Client: The target is a bacterial transposase IS200-like domain-containing protein: MSNKFKNKYRIKSARLQNWDYGSNGMYFITICTQNREHFFGEIIDGKMQLTEIGKMAEKYWHEIPEHFPFVKLGKFVVMPNHMHGIIIIDKMDDAPAMVETQNFASLRTTASSKNKFGPQSKNLASIVRGYKIGVTKNARKINANFGWQSRFHDHIIRNNKSFNNISNYIINNPKKWDEDKFYNKN

The starting minibinder is: NIEEIAEKFVKKIIKKFKKKDAEELVKDFDDKILEELVKEFKGDVEEFYKFIDELYDKLTDYAFDELDDEESIKFIHAMIDLIMRLEELYER

Structure prediction before any mutation:
């Protein structure tokens, strides 16, 4: 039942020592385009047909670990007006090395030398902001109207079952949705 | 409080989904209903975004804990549509 899940989800109060909620974790990420515009393409026959901007959204996602060495990536999909991805933060192995990645967007915006609150949630926001900026700079060379919604959405993945379910959702998203629409229209 | 408002709305969304399909769910939450909900947060943008975060998180939990693969795709697409519309209406 959801009560047991909620207790596990609010683990930071039970493990509240310092960082549990975002230290090393897996995050299901959703980022939407401005005004629900189909900047990334369309789904045709259960397959996502990417525009050049959609290809940039895919490219810069896969480049995230080059800017944030403590990040590993799970499954990723670009939909016409949003994307889903899994970001895995594993700082216990490489925490001291992240200084190089701060000279980008995170240095300017985080004021990280003064910030004492939830470092992992700030890391996630910095990662996503860098991704969004990289895509926007290049997409606007093609379409000056390109934009993201101002925020992103995250969900903490707390166990292997949920990780697998979310991964399967990402992999099968275009195929299953197109398949259902085709069936229902008949 | 925000958590209670979000939980009430989450329960309403889930109930409608169980009785209907995802396409009907989105139609049942027309812009008039969403505008009324948004008005409860006018004057406090931080509370609105906390509500959105709670809504997203609880609905995502439901989708991946309770629904099979086919239903979860339909539900998540409906959830994304509703959340995007809520944010657009709030920022208008």
């Amino acid at each position: 039942m959801s009560n047991k899940f909620k207790n596990k989800y609010r683990i930071k109060s039970a493990r509240l020592q310092n960082w549990d909620y975002g230290s090393n974790g897996m995050y299901f990420i959703t980022i939407c385009t401005q005004n629900r515009e189909h900047f990334f393409g369309e789904i045709i026959d259960g397959k996502m047909q990417l525009t050049e901007i959609g290809k940039m959204a895919e490219k810069y996602w896969h480049e995230i670990p080059e800017h944030f060495p403590f990040v590993k990536l799970g499954k990723f999909v670009v939909m016409p007006n949003h994307m889903h991805g899994i970001i895995i933060i594993d700082k216990m192995d490489d925490a001291p090395a992240m200084v190089e990645t701060q000279n980008f967007a995170s240095l300017r915006t985080t004021a990280s030398s003064k910030n004492k609150f939830g470092p992992q949630s700030k890391n996630l926001a910095s990662i996503v902001r860098g991704y969004k900026i990289g895509v926007t700079k290049n997409a606007r060379k093609i379409n000056a109207n390109f934009g993201w919604q101002s925020r992103f959405h995250d969900h903490i993945i707390r166990n292997n079952k949920s990780f697998n379910n979310i991964s399967n959702y990402i992999i099968n998203n275009p195929k299953k949705w197109d398949e259902d629409k085709f069936y229902n229209k008949n | 409080n925000i958590e209670e408002i979000a939980e009430k709305f989450v329960k309403k969304i889930i109930k409608k989904f169980k009785k209907k399909d995802a396409e009907e769910l989105v139609k049942d939450f027309d812009d008039k209903i969403l505008e009324e909900l948004v008005k409860e947060f006018k004057g406090d943008v931080e509370e609105f975004y906390k509500f959105i975060d709670e809504l997203y998180d609880k609905l995502t939990d439901y989708a991946f804990d309770e629904l099979d693969d086919e239903e979860s795709i339909k539900f998540i697409h409906a959830m994304i549509d509703l959340i995007m519309r809520l944010e657009e209406l709030y920022e208008r």

Consultant: All structures and binding changes here are computational predictions, not experimental observations.

Client: The first mutant has E3S and F64L. Binder E3 has no steady target contact, while F64, in helix 4, rests against target F28, N165, I166 and Y169.

Consultant: Predicted affinity is much lower, and no reliable pose emerges. Leucine probably cannot fill the largely hydrophobic site of the ring, though E3S may contribute.

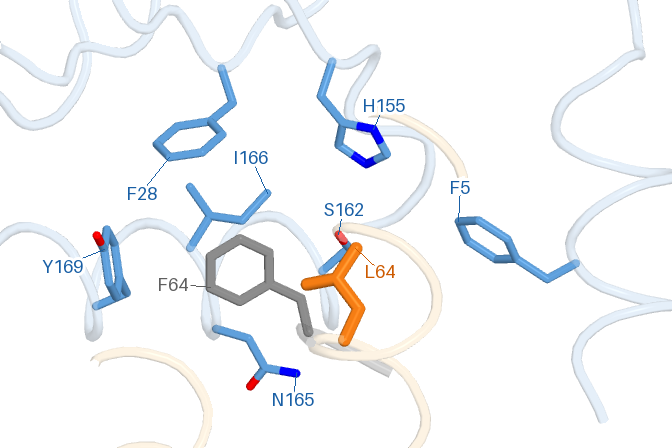
F64L, overlaid on the earlier pose near target F28, I166 and Y169, with the old side chain gray, the new orange and target residues blue. These views use one predicted model apiece and draw its polar contacts as dashes; the text counts only contacts that most of the models share.

Client: What about Y56F with H77N? Binder Y56 hydrogen-bonds to target T30 and lies against H153 and D154; H77, in helix 5, hydrogen-bonds to target N173.

Consultant: The pair is predicted to destabilize the complex severely, leaving its pose uncertain. Phenylalanine lacks the hydroxyl to bond with T30, a plausible cause, but the effects cannot be separated.

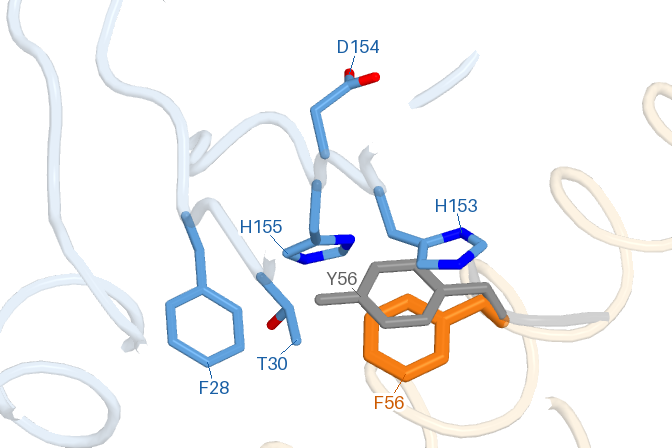
Y56F, overlaid on the earlier pose near target T30, H153 and D154.

Client: And S72G with M84F? In helix 5, S72 grazes target Y169, and M84 contacts target C32, R36 and Q149.

Consultant: This mutant comes out behind in the prediction. G72 has no steady contact, F84 loses Q149, and the binder shifts, loosening helix 4's packing. The ring may fit less well than flexible methionine, and glycine may weaken the helix.

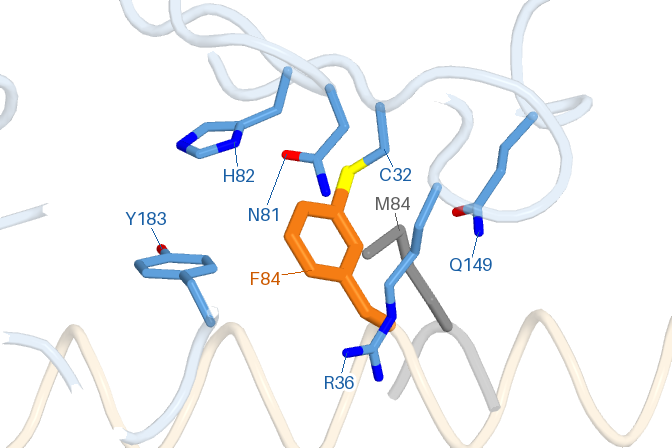
M84F beside target C32, R36 and Q149.

Client: Next are D61E and I73H. Binder D61 hydrogen-bonds to target H155, and I73 sits against target Y169, N172 and K176.

Consultant: It is predicted to bind more tightly and becomes the current lead. E61 trades that hydrogen bond for a salt bridge with target R158, probably through its longer reach. H73 hydrogen-bonds to Y169's backbone and packs against N173 and K176. Either could account for the gain.

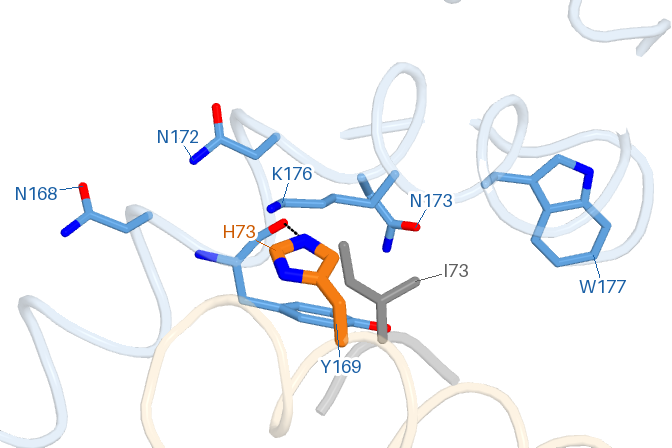
I73H among target Y169, N172, N173 and K176.

Client: What of D57S with H77N? In the current lead, D57 hydrogen-bonds to target H155 and pairs with R158, while binder H77 leans on target W177.

Consultant: Predicted affinity is lower. The pose moves, and N77 hydrogen-bonds to target Y169 and Y183, but S57 only brushes H155. Those new bonds may not repay the lost salt bridge.

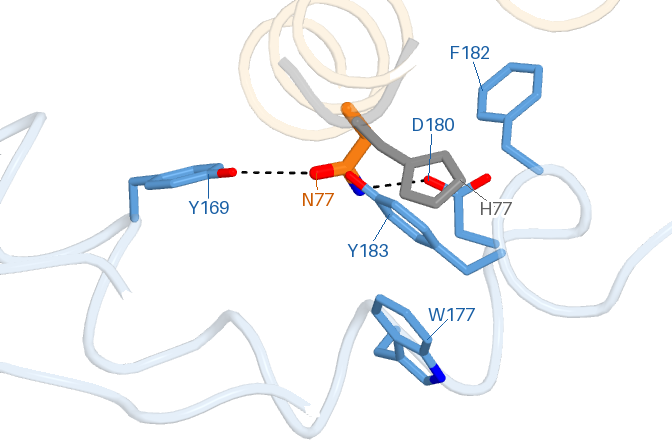
H77N near target Y169, W177 and Y183.

Client: How about T60S and D69Q? Binder T60 touches target F28 and H155; D69 has no lasting contact.

Consultant: These are predicted to be tolerated, with essentially no change, so the current lead stays. S60 keeps only H155, while Q69 reaches target N168 and hydrogen-bonds to the backbone of N165 and Y169. Gains and losses may cancel.

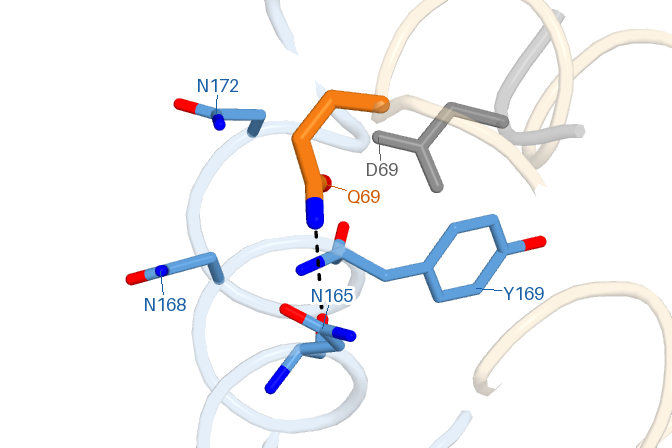
D69Q near target N165, N168 and Y169.

Client: And T60S with H73D? Binder T60 still touches F28 and H155, and H73 nestles against target Y169, N173 and K176.

Consultant: The combination is predicted to be highly damaging, with no dependable pose. Since T60S was just tolerated, suspicion falls on aspartate, which is short, charged and probably poor at covering Y169.

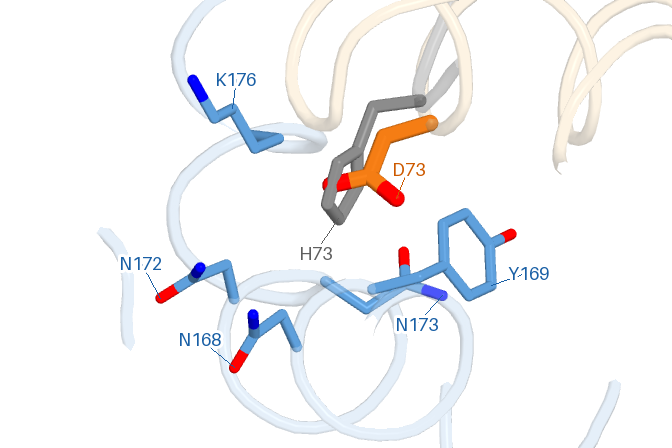
H73D, overlaid on the earlier pose near target Y169, N173 and K176.

Client: Now T60S comes with S72I. Binder T60 has those same contacts, and S72 just skims target Y169.

Consultant: This one comes out ahead in the prediction and is the new current lead. S60 retains H155, and I72 packs against target N165 and Y169. Added hydrophobic surface against that ring is the likelier benefit, although S72I is not isolated.

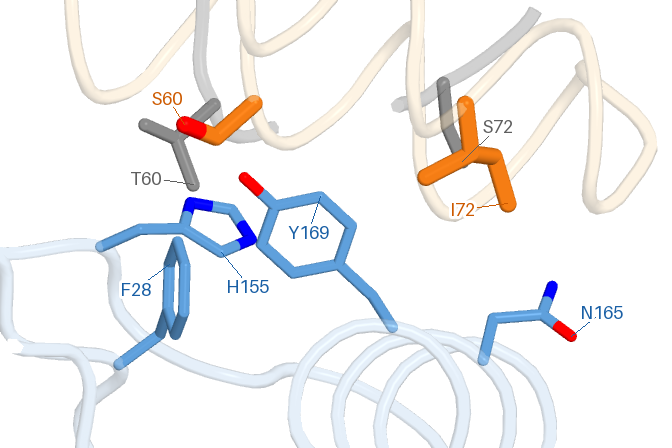
T60S and S72I with target F28, H155, N165 and Y169.

Client: What do D65S and I83Q do? Binder D65 makes a backbone hydrogen bond with target K161, and I83 hardly reaches target H153.

Consultant: The mutant is predicted to bind more weakly. Q83 gains a hydrogen bond to H153, but S65 only grazes target K161 and S162. The lost bond at the end of helix 4 may matter, as may replacing a hydrophobic side chain with a polar one at 83.

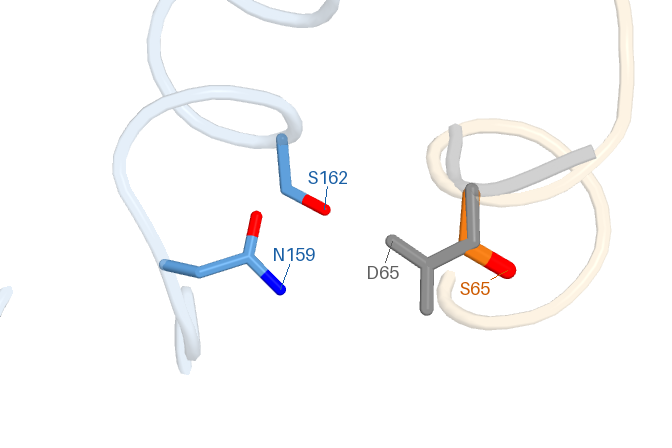
D65S near target N159 and S162.

Client: Then S60Y with D65L? Binder S60 rests on target H155, and D65 has its backbone bond to target K161.

Consultant: It falls far behind in the prediction. Y60 reaches target F28 and H153, and L65 scarcely touches K161. The binder shifts, losing the D53 salt bridge to target R151 and the Y56 bond to target T30. Tyrosine may be too bulky here, displacing established contacts.

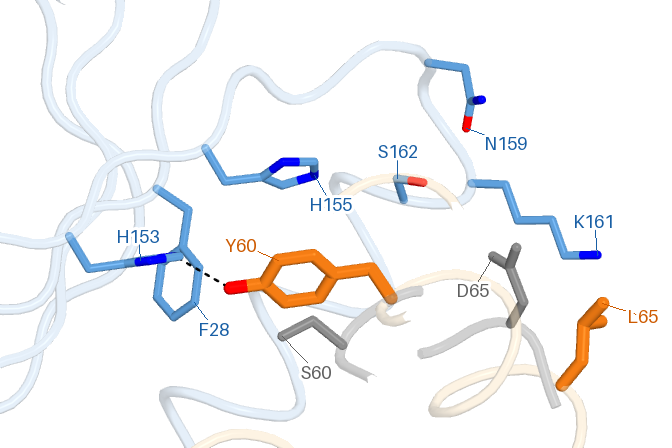
S60Y and D65L with target F28, H153, H155 and K161.

Client: What about H73Y, I76L and E88Y? Binder H73 contacts target Y169 and K176, I76 also meets Y169, and E88 forms a salt bridge with target R36.

Consultant: Together they are predicted to destabilize the complex. Y73 and L76 preserve the packing, whereas Y88 has no stable contact. Losing the charge opposite R36 is the most apparent cost.

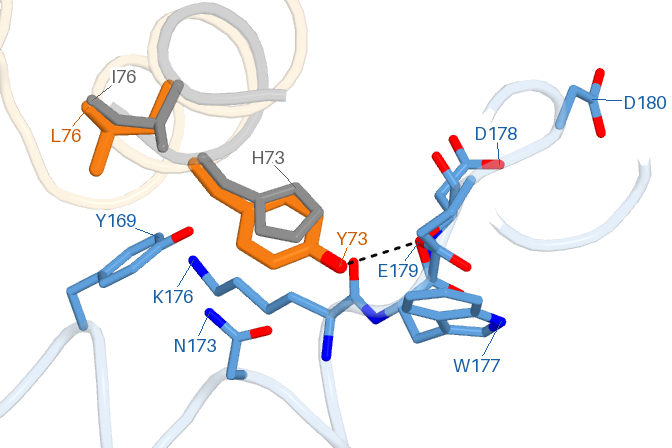
H73Y and I76L near target Y169, N173 and K176.

Client: And E61W with F64H? Binder E61 pairs with target R158, and F64 lies among target F28, I166 and Y169.

Consultant: Predicted affinity is far lower, and no trustworthy pose is found. Tryptophan cannot form the salt bridge, and histidine brings polarity into a hydrophobic site; either could be responsible.

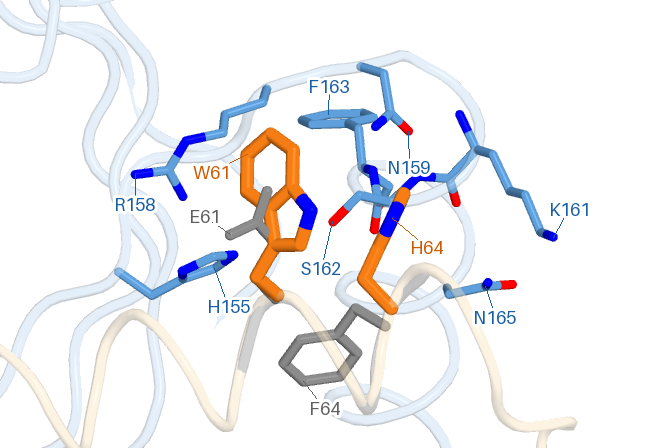
F64H and E61W, overlaid on the earlier pose near target H155, R158 and N165.

Client: Next come Y56M and E88K. Binder Y56 bonds to target T30 and touches F28 and H153 through H155; E88 pairs with target R36.

Consultant: This mutant is predicted to bind much more weakly. M56 keeps only H153, and K88 has no steady partner. Methionine lacks tyrosine's broad face and hydroxyl, while lysine puts a positive charge near arginine, so both probably hurt.

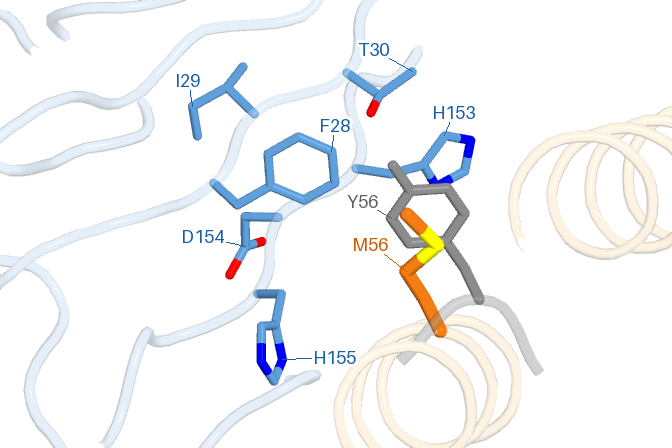
Y56M with target F28, T30, H153 and H155.

Client: How do Y49E and Y56L fare? Binder Y49 lies against target R151, and Y56 covers the strand surface around target T30 and H153.

Consultant: They are predicted to be very damaging. E49 gains a salt bridge with R151, but the pose changes and L56 touches only H153. As with methionine, an aliphatic side chain seems unable to replace this tyrosine.

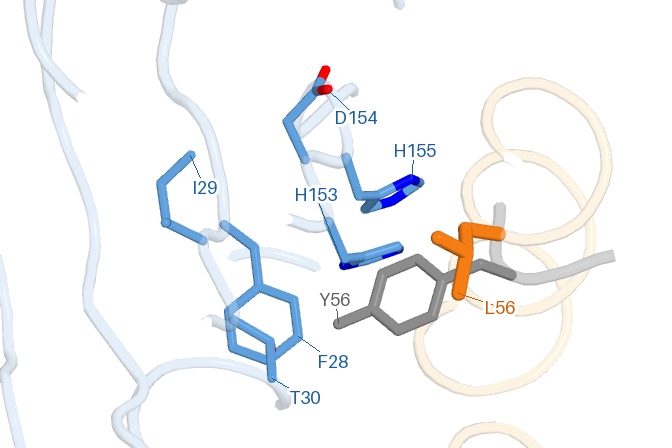
Y56L with target T30, H153, D154 and H155.

Client: What of S60K with E87R? Binder S60 touches target H155, and E87 hydrogen-bonds to target H153.

Consultant: The prediction puts this mutant well behind, by a wide margin. Yet K60 hydrogen-bonds to target T30, and R87 to target Q149 and S150, so the contacts do not readily explain it. Added positive charge may be unwelcome on this arginine-rich face.

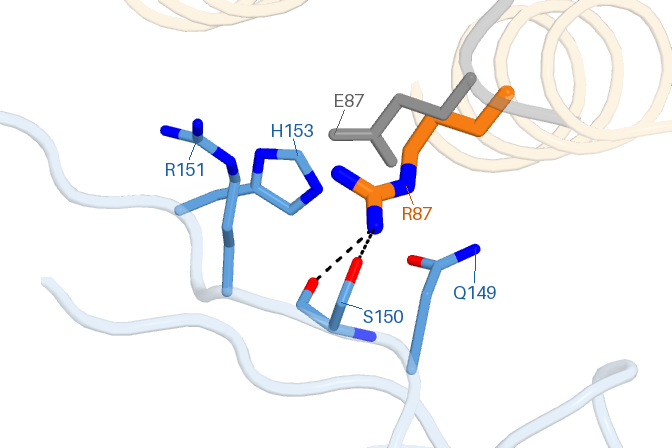
E87R near target Q149, S150, R151 and H153.

Client: And K58E, D65N and D69Q? Binder K58 has no steady contact, D65 has its backbone bond to target K161, and D69 grazes target N165.

Consultant: The set is predicted to be advantageous and becomes the current lead. N65 keeps the K161 bond and adds one to target N159, Q69 packs against target N168, and E58 stays out of contact. The amides seem to suit this polar edge, though no single substitution can be credited.

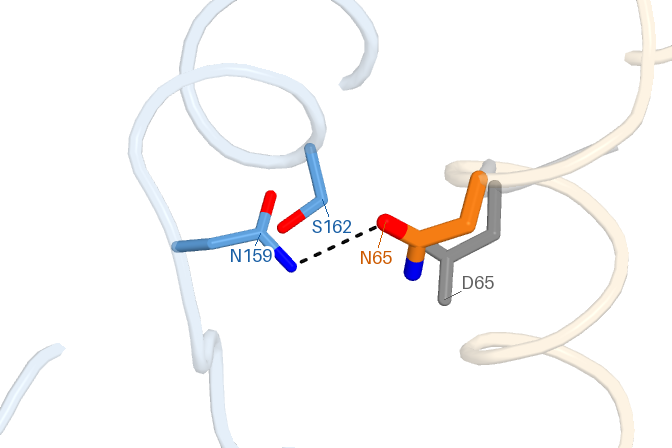
D65N near target N159 and S162.

Client: What about Y56F with R85K? Binder Y56 still hydrogen-bonds to target T30, and R85 only brushes target R36.

Consultant: Predicted affinity is much lower. F56 packs against target F28 and H155 without the T30 bond, and K85 has no steady contact. The binder shifts, and its Y49 and D53 leave target R151. The hydroxyl may help hold helix 4 in register.

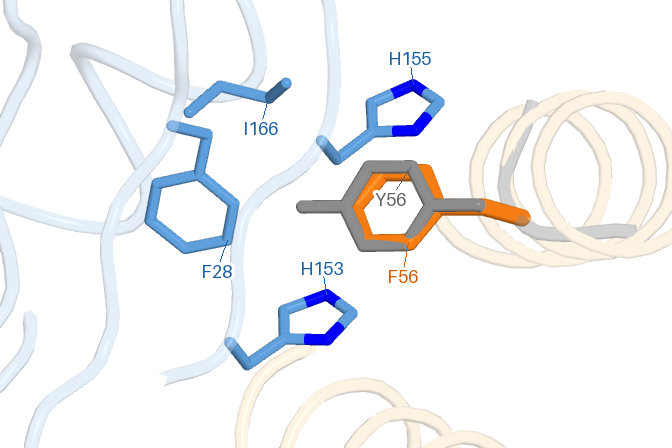
Y56F near target F28, H153 and H155, with the old binder overlaid on the new pose.

Client: And I80T with R85K? Binder I80 lightly touches target T30 and H84, and R85 brushes target R36.

Consultant: Predicted affinity is about unchanged, so the current lead stays. The pose shifts, T80 meets target F182, and K85 has no lasting contact. New contacts around target R15 and L16 may offset the lost salt bridge between binder E88 and R36. Tolerance of R85K here points to Y56F as the previous mutant's problem.

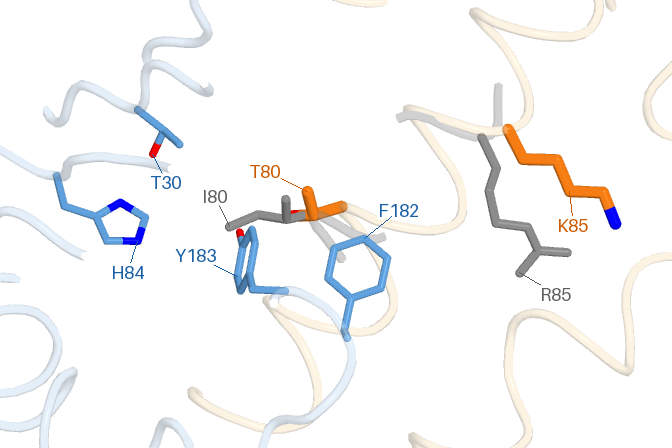
I80T and R85K with target T30, H84, F182 and Y183.

Client: Which design is best overall?

Consultant: The one carrying K58E, T60S, D61E, D65N, D69Q, S72I and I73H, which is predicted to bind far more tightly than the start, with a confidently modelled interface: NIEEIAEKFVKKIIKKFKKKDAEELVKDFDDKILEELVKEFKGDVEEFYKFIDELYDELSEYAFNELDQEEIHKFIHAMIDLIMRLEELYER

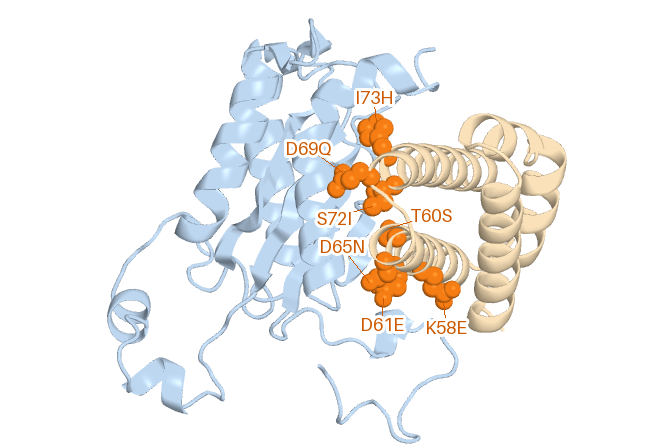
The final complex, with the target pale blue, the binder pale orange and side chains that differ from the start as orange spheres.

Client: So what does this target want from a binder?

Consultant: The predictions favor two aromatic anchors on binder helix 4: tyrosine at 56, bonded to target T30, and phenylalanine at 64, among target F28, I166 and Y169. Between them, position 60 does best small. On helix 5, they favor I72, H73 and I76 covering target Y169, and flexible methionine at 84 against target C32 and R36.

Around this core, they favor acidic side chains facing the target's arginines: D53 for R151, D57 and E61 for R158, and E88 for R36. Amides at 65 and 69 suit the polar rim.

They disfavor replacing either anchor, bulk at 60, aspartate at 73, and positive charge at 60, 87 or 88, although these inferences all come from combined substitutions. Extra hydrogen bonds alone are a poor guide, since several mutants gain them and still have lower predicted affinity.